# Reading an antibody interface with a YopX family protein

The target is a YopX family protein from Lactiplantibacillus plantarum, possibly a single domain of it.

Target sequence: MIKFRAWYMPFGKYGAMQEMVYSRASHILALAETEPEKYIPEQFTGLKDVNGRDIYVGDILEVTIDGAVQADKYLVKNVWDPHVWTEESDGYYAVSKMKVQGNVHENPELLEADK

The starting binder is an antibody Fv: VH: EVKLEESGGGLVQPGGSMKLSCATSGFTFNLDVVDWVRQSPEKGLEWVAEIDSDGSSDATYYAESVKGRFTISRDDSKRRVYLQMNTLRAEDTGIYYCTGEYDGDYDFEYWGQGTLVTVSA VL: DVVMTQTPLSLPVSLGNQASISCRSSQSRLSKYDSIFIHWYLQKPGQSPKLLIYKASNRASGVPDRFSGSGSGTDFTLKISRVEAEDLGVYFCSQDLFEPYTFGSGTKLEIK

This is the structural model for those sequences.
């Protein structure tokens, strides 16, 4: 499943009015190709979190396996990230749960806890 | 030659369920993108859902007002797209169109004739 | 949500005269490329909408050249140079740039 969102920066990475935008993959990719300084495309991983939220590259997760937290502010960097599991990959080892807590653009403070 | 034909509308009580079907024909390949758009006197034309397919997997998108209640799906072997509507509300009343596009550059190129859905006690 | 505001909502016109319909997008922050996501439709009485103009200015197949579209940024215009009886109906603009994809409220073209 090929699906994207984009972080939209109408006045550049230091400018105001930045927001997450959603559209069909061909539209997001066309916008990012035409204006790469204004759009950061982020691919859908194919997975949903425990609340049914779509998980994208750039999301920050809490990851729990068998009730134990394995990662507490984990940034999804790519769609094959080992901390992002499908039901197929988890069916043998029981339960991997992911909860979206925010994303790197709207919630950068979540990644500052270790510094 | 491209034709879209909706079916499955009718009268349903609030809280009920209904499944719409869209038959597609008149082309060599299945449509890549199909949307459902509804029309009512109160809200005019309102986008409902989209399915975007590459033949092996489907990306689905929903308007916030129907998210969690409606499911768009497709069966390429039957050349059909479906809209499963659950937990129907009075505000879901309207004419439902399936719409498609052949080359992926813009939405709503081809429209069916519509099927009426009435949600009333 | 991107709001598409059409004016006028009702447009009475004499046959043979020019008609002009305006569509304004609430997304004022968009670049010059937003016109590729703006489209126009005609819904004749008792029919479903049909594509008329795509990407702001391109006529769909079979659309007479008396129809023209223009605009950029947030302001878009549909013009009919000489209105004929077959042109009567409701005209809608749309955007498919950002979800949810949205339509204008419509402009009803009527004979004066």
């Amino acid at each position: 499943m090929i699906k994207f969102r984009a972080w939209y920066m109408p006045f550049g990475k230091y400018g105001a009015m930045q927001e997450m935008v959603y559209s069909r993959a061909s539209h997001i990719l066309a916008l990012a190709e035409t204006e790469p300084e204004k759009y950061i495309p982020e691919q859908f991983t194919g997975l949903k979190d425990v609340n049914g939220r779509d998980i994208y590259v750039g999301d920050i997760l809490e990851v729990t396996i068998d009730g134990a937290v394995q990662a507490d502010k984990y940034l999804v960097k790519n769609v094959w990230d080992p901390h992002v599991w499908t039901e197929e990959s988890d069916g043998y080892y029981a339960v991997s749960k992911m909860k979206v807590q925010g994303n790197v653009h709207e919630n950068p403070e979540l990644l500052e806890a270790d510094k | 030659e491209v034709k879209l034909e909706e079916s499955g509308g009718g009268l349903v009580q609030p809280g009920g369920s209904m499944k719409l079907s869209c038959a597609t024909s008149g082309f060599t390949f299945n449509l890549d993108v199909v949307d459902w758009v509804r029309q009512s006197p109160e809200k005019g034309l309102e986008w409902v859902a989209e399915i975007d397919s590459d033949g092996s997997s489907d990306a689905t998108y929903y308007a916030e007002s129907v998210k969690g209640r409606f499911t768009i799906s497709r069966d390429d072997s039957k050349r059909r797209v479906y809209l499963q509507m659950n937990t129907l509300r009075a505000e879901d009343t309207g004419i439902y169109y399936c719409t498609g596009e052949y080359d992926g550059d813009y939405d709503f190129e081809y429209w069916g004739q519509g099927t009426l859905v009435t949600v009333s006690a | 949500d991107v709001v598409m505001t059409q004016t006028p909502l009702s447009l009475p016109v004499s046959l043979g005269n020019q008609a002009s319909i305006s569509c304004r997008s609430s997304q004022s922050r968009l670049s010059k490329y937003d016109s590729i996501f703006i489209h126009w439709y005609l819904q004749k009485p008792g029919q479903s909408p049909k594509l008329l103009i795509y990407k702001a200015s391109n006529r769909a197949s079979g659309v007479p050249d008396r129809f023209s579209g223009s605009g950029s940024g947030t302001d878009f215009t549909l013009k009919i140079s000489r209105v004929e009886a077959e042109d009567l109906g409701v005209y809608f603009c749309s955007q498919d740039l950002f979800e949810p994809y949205t339509f204008g409220s419509g402009t009803k073209l009527e004979i004066k």

The site centers on the target's Tyr22–Ser23–Arg24 loop and the helical residues His27, Leu31 and Thr34. Beside them lie strand residues Tyr8, Glu19, Val21 and Tyr39, and loop residues Met1, Lys3 and Glu35. Numbering runs sequentially along each chain, without an antibody numbering scheme.

All structures and binding effects here come from computation, not measurement. Each variant is compared with its parent, the best design so far. Binder residues are labeled heavy-chain or light-chain, and all others belong to the target.

## The central loop and its flanks

For the light-chain Y101D variant, which way does predicted binding move? Downward: it deteriorates. In the parent, light-chain Tyr101 in CDR-L3 hydrogen-bonds to Ser23 and the backbone of Arg24. The variant has no reliable pose, but aspartate may be too short to fill the ring's place.

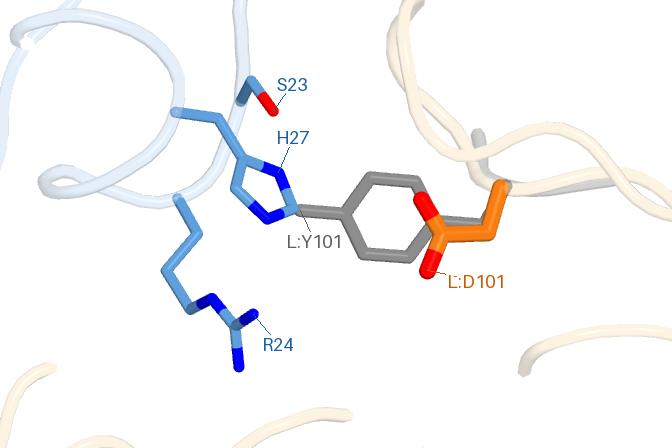
Light-chain Y101D laid onto the parent's pose near Ser23, Arg24 and His27, with the old side chain gray, the new one orange and target residues blue. In every panel, a dashed line is a polar contact in that particular model; the discussion ignores those that don't recur across predictions.

Would you call light-chain R29F+S31T+F98P a gain or a loss? Seemingly a loss, by prediction. In the parent's CDR-L1, light-chain Arg29 forms a salt bridge with Glu19 and light-chain Ser31 hydrogen-bonds to Glu35, while light-chain Phe98 in CDR-L3 rests on Val21. Phenylalanine cannot pair with an acid, and proline may reshape CDR-L3. With no dependable pose, the cause stays open.

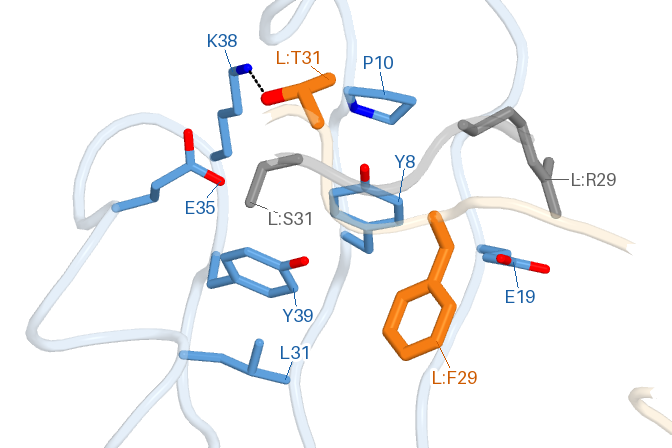
Light-chain R29F+S31T, with Tyr8, Glu19, Glu35 and Tyr39.

Will heavy-chain V33A+S57D+D107Y let the binder engage the target more strongly? No, about as strongly, in the model. Heavy-chain Ala33 only grazes Arg24, where valine packed, and heavy-chain Asp57 loses a hydrogen bond to Met1. Heavy-chain Tyr107 replaces a salt bridge to Arg24 with a hydrogen bond, and packs against Arg24 and His27. Gains and losses may cancel.

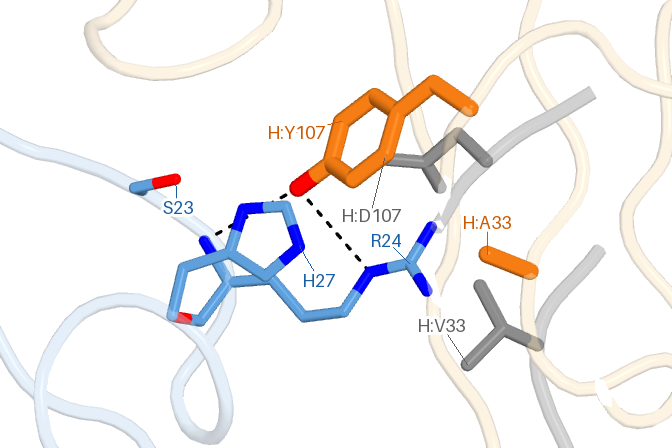
Heavy-chain V33A+D107Y, with Ser23, Arg24 and His27.

Light-chain F98Y: keep or toss? Either, as predicted binding is about the same, so the parent stays. The ring still lies against Val21, and its new hydroxyl hydrogen-bonds to Tyr39. That bond may only repay the cost of taking the hydroxyl out of water.

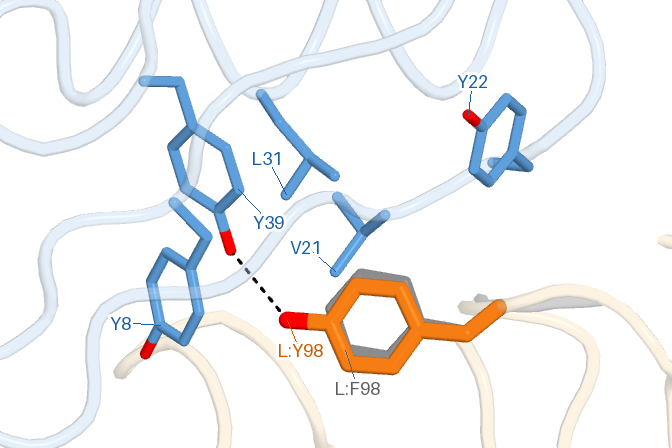
Light-chain F98Y, with Val21 and Tyr39.

Does heavy-chain D107N with light-chain D96E+L97I represent an improvement? No, computed binding is neither better nor worse. Heavy-chain Asn107 reduces the Arg24 salt bridge to a hydrogen bond, again suggesting that this charge is dispensable. Light-chain residues 96 and 97 lose their packing on His27 and Leu31, respectively, but keep their backbone hydrogen bonds, which may explain the tolerance.

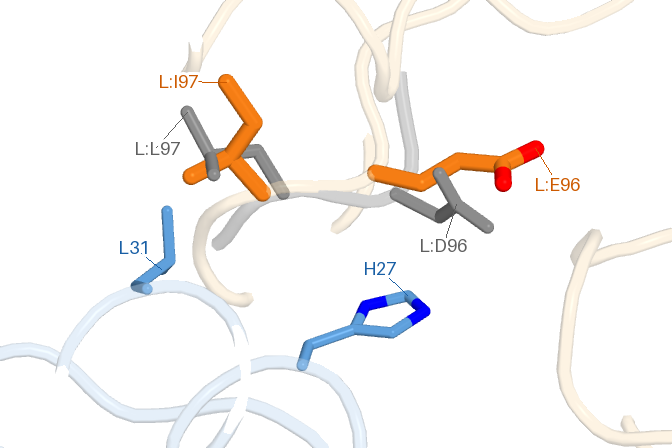
Light-chain D96E+L97I, with His27 and Leu31.

Is binding lost with light-chain E99Y? No, a gain is predicted, and this variant becomes the parent. Like the glutamate, light-chain Tyr99 in CDR-L3 pairs backbone to backbone with Tyr22 and packs against Tyr22 and Ser23, but it also reaches Arg24. A broad ring probably covers this loop better, enough to outweigh hydrogen bonds lost elsewhere to Lys3 and Ser23.

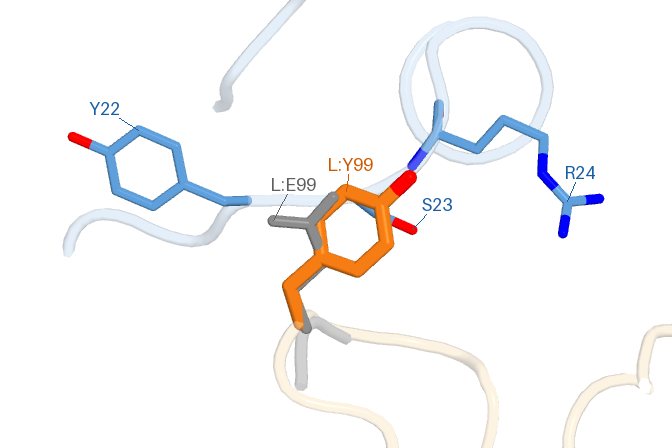
Light-chain E99Y, with Tyr22, Ser23 and Arg24.

For light-chain S31A+D96E+Y99E, in which direction does computed binding go? Steeply downward, and no pose can be trusted. The swaps remove the hydroxyl that bonded to Glu35, lengthen the residue beside His27 and take the ring off the central loop. Since light-chain Y99E reverses a predicted gain, it probably contributes, though the others may too.

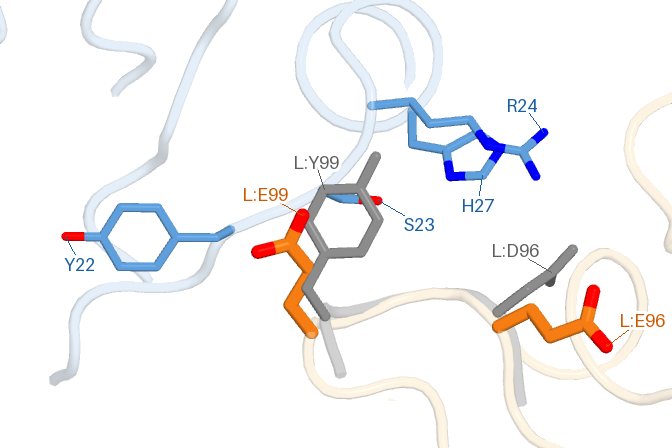
Light-chain D96E+Y99E, with Tyr22, Ser23, Arg24 and His27.

## The strands and helix facing the light chain

Is heavy-chain D105S with light-chain R29Y+Y33L a gain or a loss, in your view? Seemingly a wash in the model, so the parent is unchanged. Heavy-chain position 105 has no stable contact either way. Light-chain Tyr29 keeps the arginine's packing on Tyr8 and adds a hydrogen bond to Glu19. Light-chain residue 33 moves from Thr34 and Glu35 to Ala30 and Leu31. Hydrogen bonds to Met1 and His27 disappear elsewhere, perhaps offsetting any benefit.

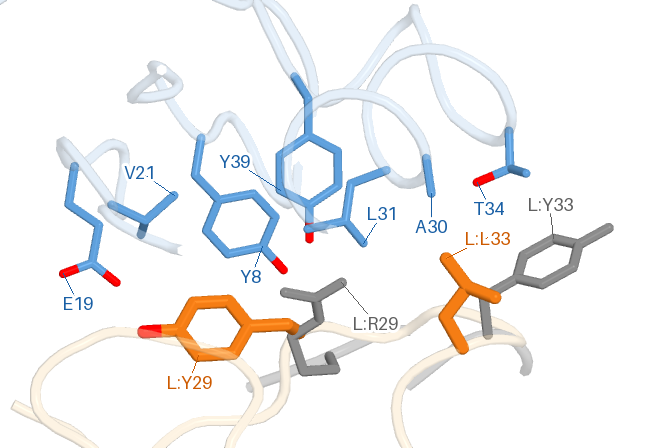
Light-chain R29Y+Y33L, with Tyr8, Glu19, Ala30, Leu31 and Thr34.

Will light-chain R29Y+S31P+F98L make the binder engage more strongly? Yes, far more strongly by prediction, and this is the new parent. Light-chain Tyr29 packs on Tyr8 and Glu19, hydrogen-bonds to Glu19 and bonds through its backbone to Tyr39. Light-chain Pro31 gives up the Glu35 hydrogen bond, and light-chain Leu98 keeps Val21 but leaves Tyr39. The unchanged light-chain Leu30 now settles on Leu31 and Thr34.

Proline may hold CDR-L1 in a better-fitting shape while the smaller leucine makes room. The same tyrosine came with no net gain in the previous variant, so the credit belongs to the combination.

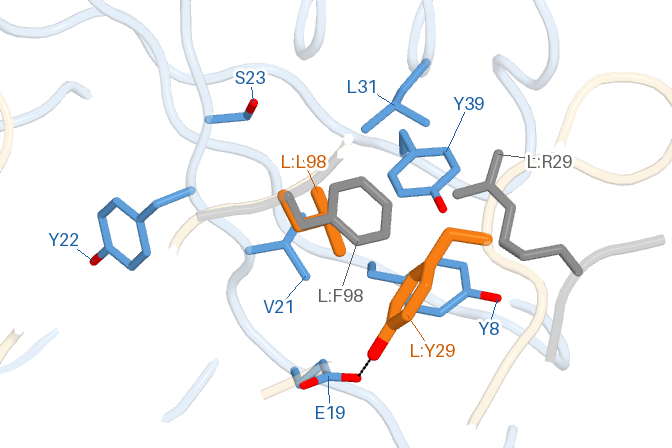
Light-chain R29Y+F98L, with the old binder laid onto the new pose near Tyr8, Glu19, Val21 and Tyr39.

Light-chain F37N+D96N+Y99E: keep or toss? Toss, since predicted binding worsens sharply. Light-chain Asn37 trades ring packing on His27 for a hydrogen bond, and light-chain Asn96 loses its backbone bond to that histidine. Light-chain Glu99 keeps the Tyr22 pairing but no longer covers Arg24. Packing on Leu31 and Thr34 also recedes. Polar side chains seem poor substitutes for these rings, although the effects cannot be separated.

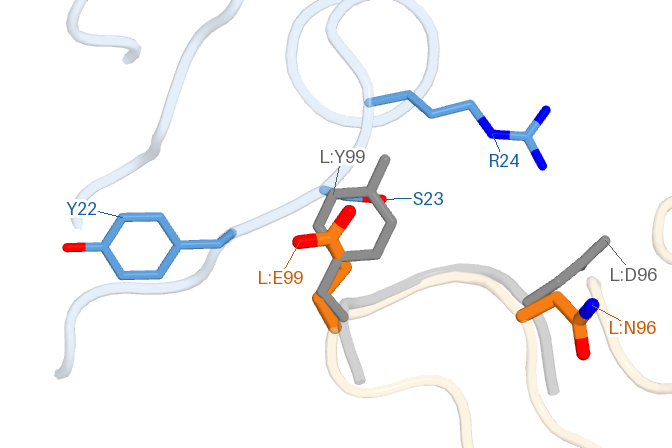
Light-chain D96N+Y99E, with Tyr22, Ser23 and Arg24.

## Around Arg24 and along the helix

Does heavy-chain E50L+D107S with light-chain Y99F represent an improvement? Yes, a predicted improvement, and all three swaps carry forward. Both heavy-chain acids formed salt bridges with Arg24. Now heavy-chain Leu50 in CDR-H2 packs against it, heavy-chain Ser107 makes no lasting contact, and heavy-chain Asp52 picks up a salt bridge. Light-chain Phe99 retains the tyrosine's contacts, so the hydroxyl appears unnecessary. Arg24 may prefer fewer crowded acids and more nonpolar cover.

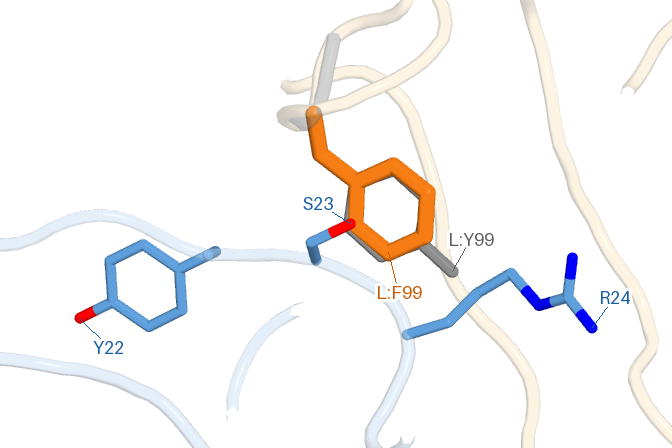
Light-chain Y99F, with Tyr22, Ser23 and Arg24.

Is binding lost with heavy-chain D52Y+E101T and light-chain F37L? Yes, modelled binding declines greatly. Both remaining salt bridges to Arg24 vanish: heavy-chain Tyr52 merely packs on it, and heavy-chain Thr101 in CDR-H3 has no consistent contact. Light-chain Leu37 still meets His27, but light-chain Tyr29 loses its hold on Tyr8, Glu19 and Tyr39. Leaving the arginine without a countercharge is a plausible cause.

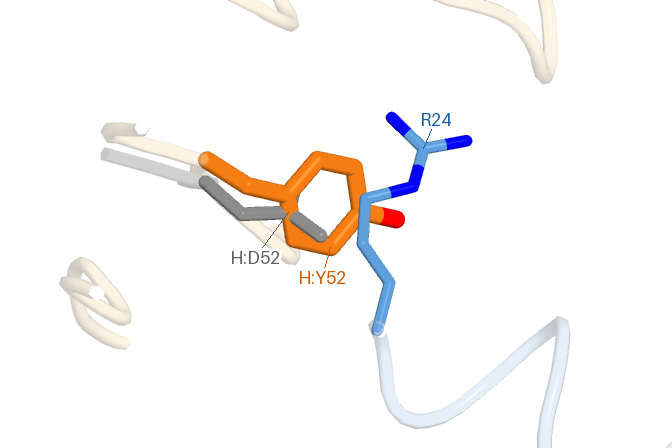
Heavy-chain D52Y, with Arg24.

For heavy-chain D52E+G104N with light-chain Y29V, which way does predicted binding shift? Downward. Heavy-chain Glu52 preserves the salt bridge, and heavy-chain Asn104 adds a hydrogen bond to Arg24, which glycine hardly reached. Light-chain Val29, however, keeps none of the tyrosine's contacts, and light-chain Leu30 leaves Leu31 and Thr34. The loss probably lies in CDR-L1, where valine seems too short to reach the strands.

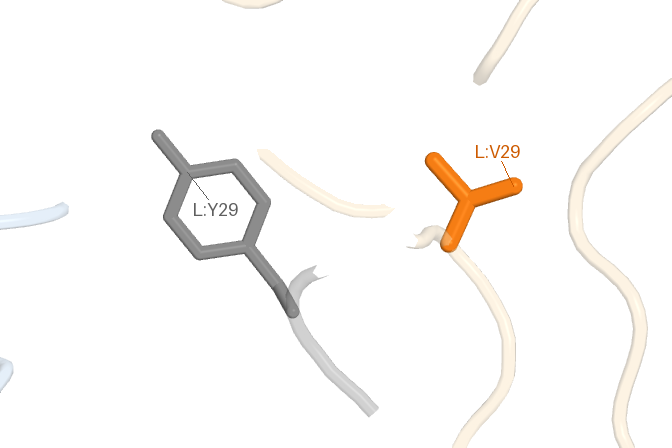
Light-chain Y29V, with the old binder laid onto the new pose and no target residue close enough to draw.

Would you judge heavy-chain D58M with light-chain L30K+L97A a gain or a loss? Seemingly a large loss, as computed. Heavy-chain residue 58 only brushes Met1 in either form. Light-chain Lys30 abandons the leucine's packing on Leu31, Thr34 and Glu35. Light-chain Ala97 keeps its backbone bond to Ser23 but loses His27 and Leu31. The pose shifts, and heavy-chain Asp52 loses its salt bridge. Stripping both leucines from the helix likely loosens the whole fit.

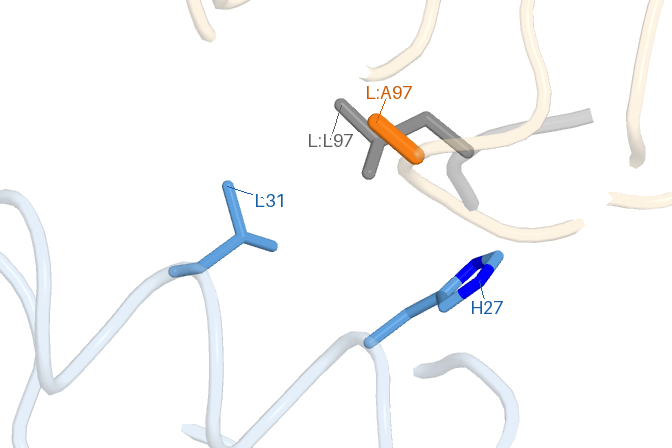
Light-chain L97A, with His27 and Leu31.

Will heavy-chain V33I+G104L with light-chain F99S let the binder engage more strongly? No, much less strongly in the model, with no credible pose to inspect. Both heavy-chain swaps add bulk at the edge of Arg24 and could crowd it. Serine removes the ring that covered the central loop, a likely cost given the other variants at light-chain position 99.

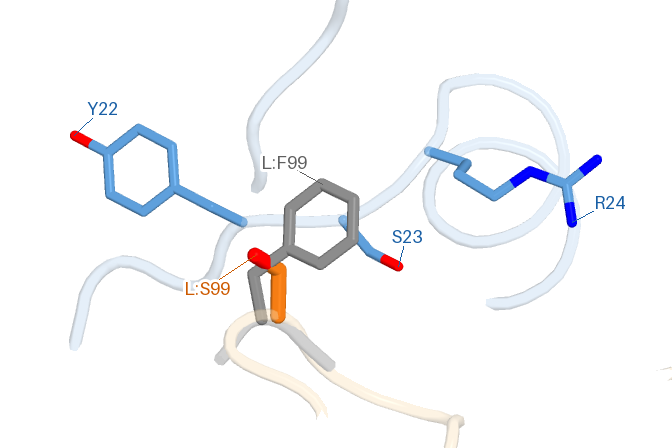
Light-chain F99S laid onto the parent's pose near Tyr22, Ser23 and Arg24.

## The whole interface

The best design carries heavy-chain E50L+D107S and light-chain R29Y+S31P+F98L+E99F. It is predicted to bind far better than the start, with a confidently modelled interface.

Final sequence: VH: EVKLEESGGGLVQPGGSMKLSCATSGFTFNLDVVDWVRQSPEKGLEWVALIDSDGSSDATYYAESVKGRFTISRDDSKRRVYLQMNTLRAEDTGIYYCTGEYDGDYSFEYWGQGTLVTVSA VL: DVVMTQTPLSLPVSLGNQASISCRSSQSYLPKYDSIFIHWYLQKPGQSPKLLIYKASNRASGVPDRFSGSGSGTDFTLKISRVEAEDLGVYFCSQDLLFPYTFGSGTKLEIK

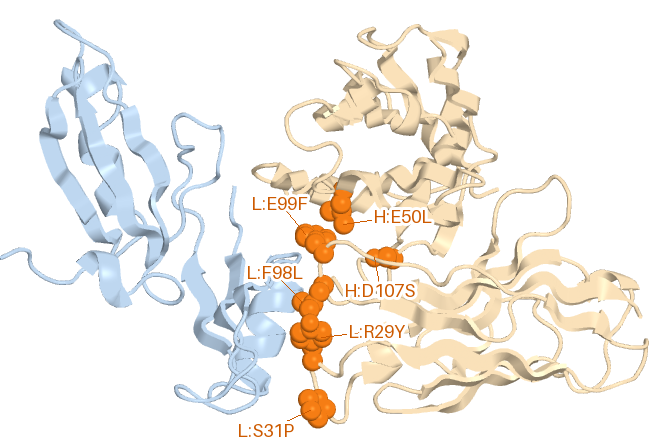
The final complex, with the target pale blue, the binder pale orange and side chains that differ from the start as orange spheres.

The predictions favor an aromatic ring at light-chain position 99, covering Tyr22, Ser23 and Arg24 while its backbone pairs with Tyr22. They also favor keeping light-chain Tyr101. Support for the other positions comes from combined swaps and is less certain.

Arg24 appears to want acids at heavy-chain positions 52 and 101, with leucine packing from heavy-chain position 50, and seems to need no acid at heavy-chain 107. The strands suit light-chain Tyr29 together with light-chain Pro31 and Leu98. The helix suits nonpolar cover from light-chain Leu30, Phe37 and Leu97.

The predictions argue against small or acidic residues at light-chain position 99, aspartate at light-chain 101, and valine at light-chain 29. They also discourage removing both helix-facing leucines or every salt bridge to Arg24. An added hydrogen bond alone does not ensure a predicted gain.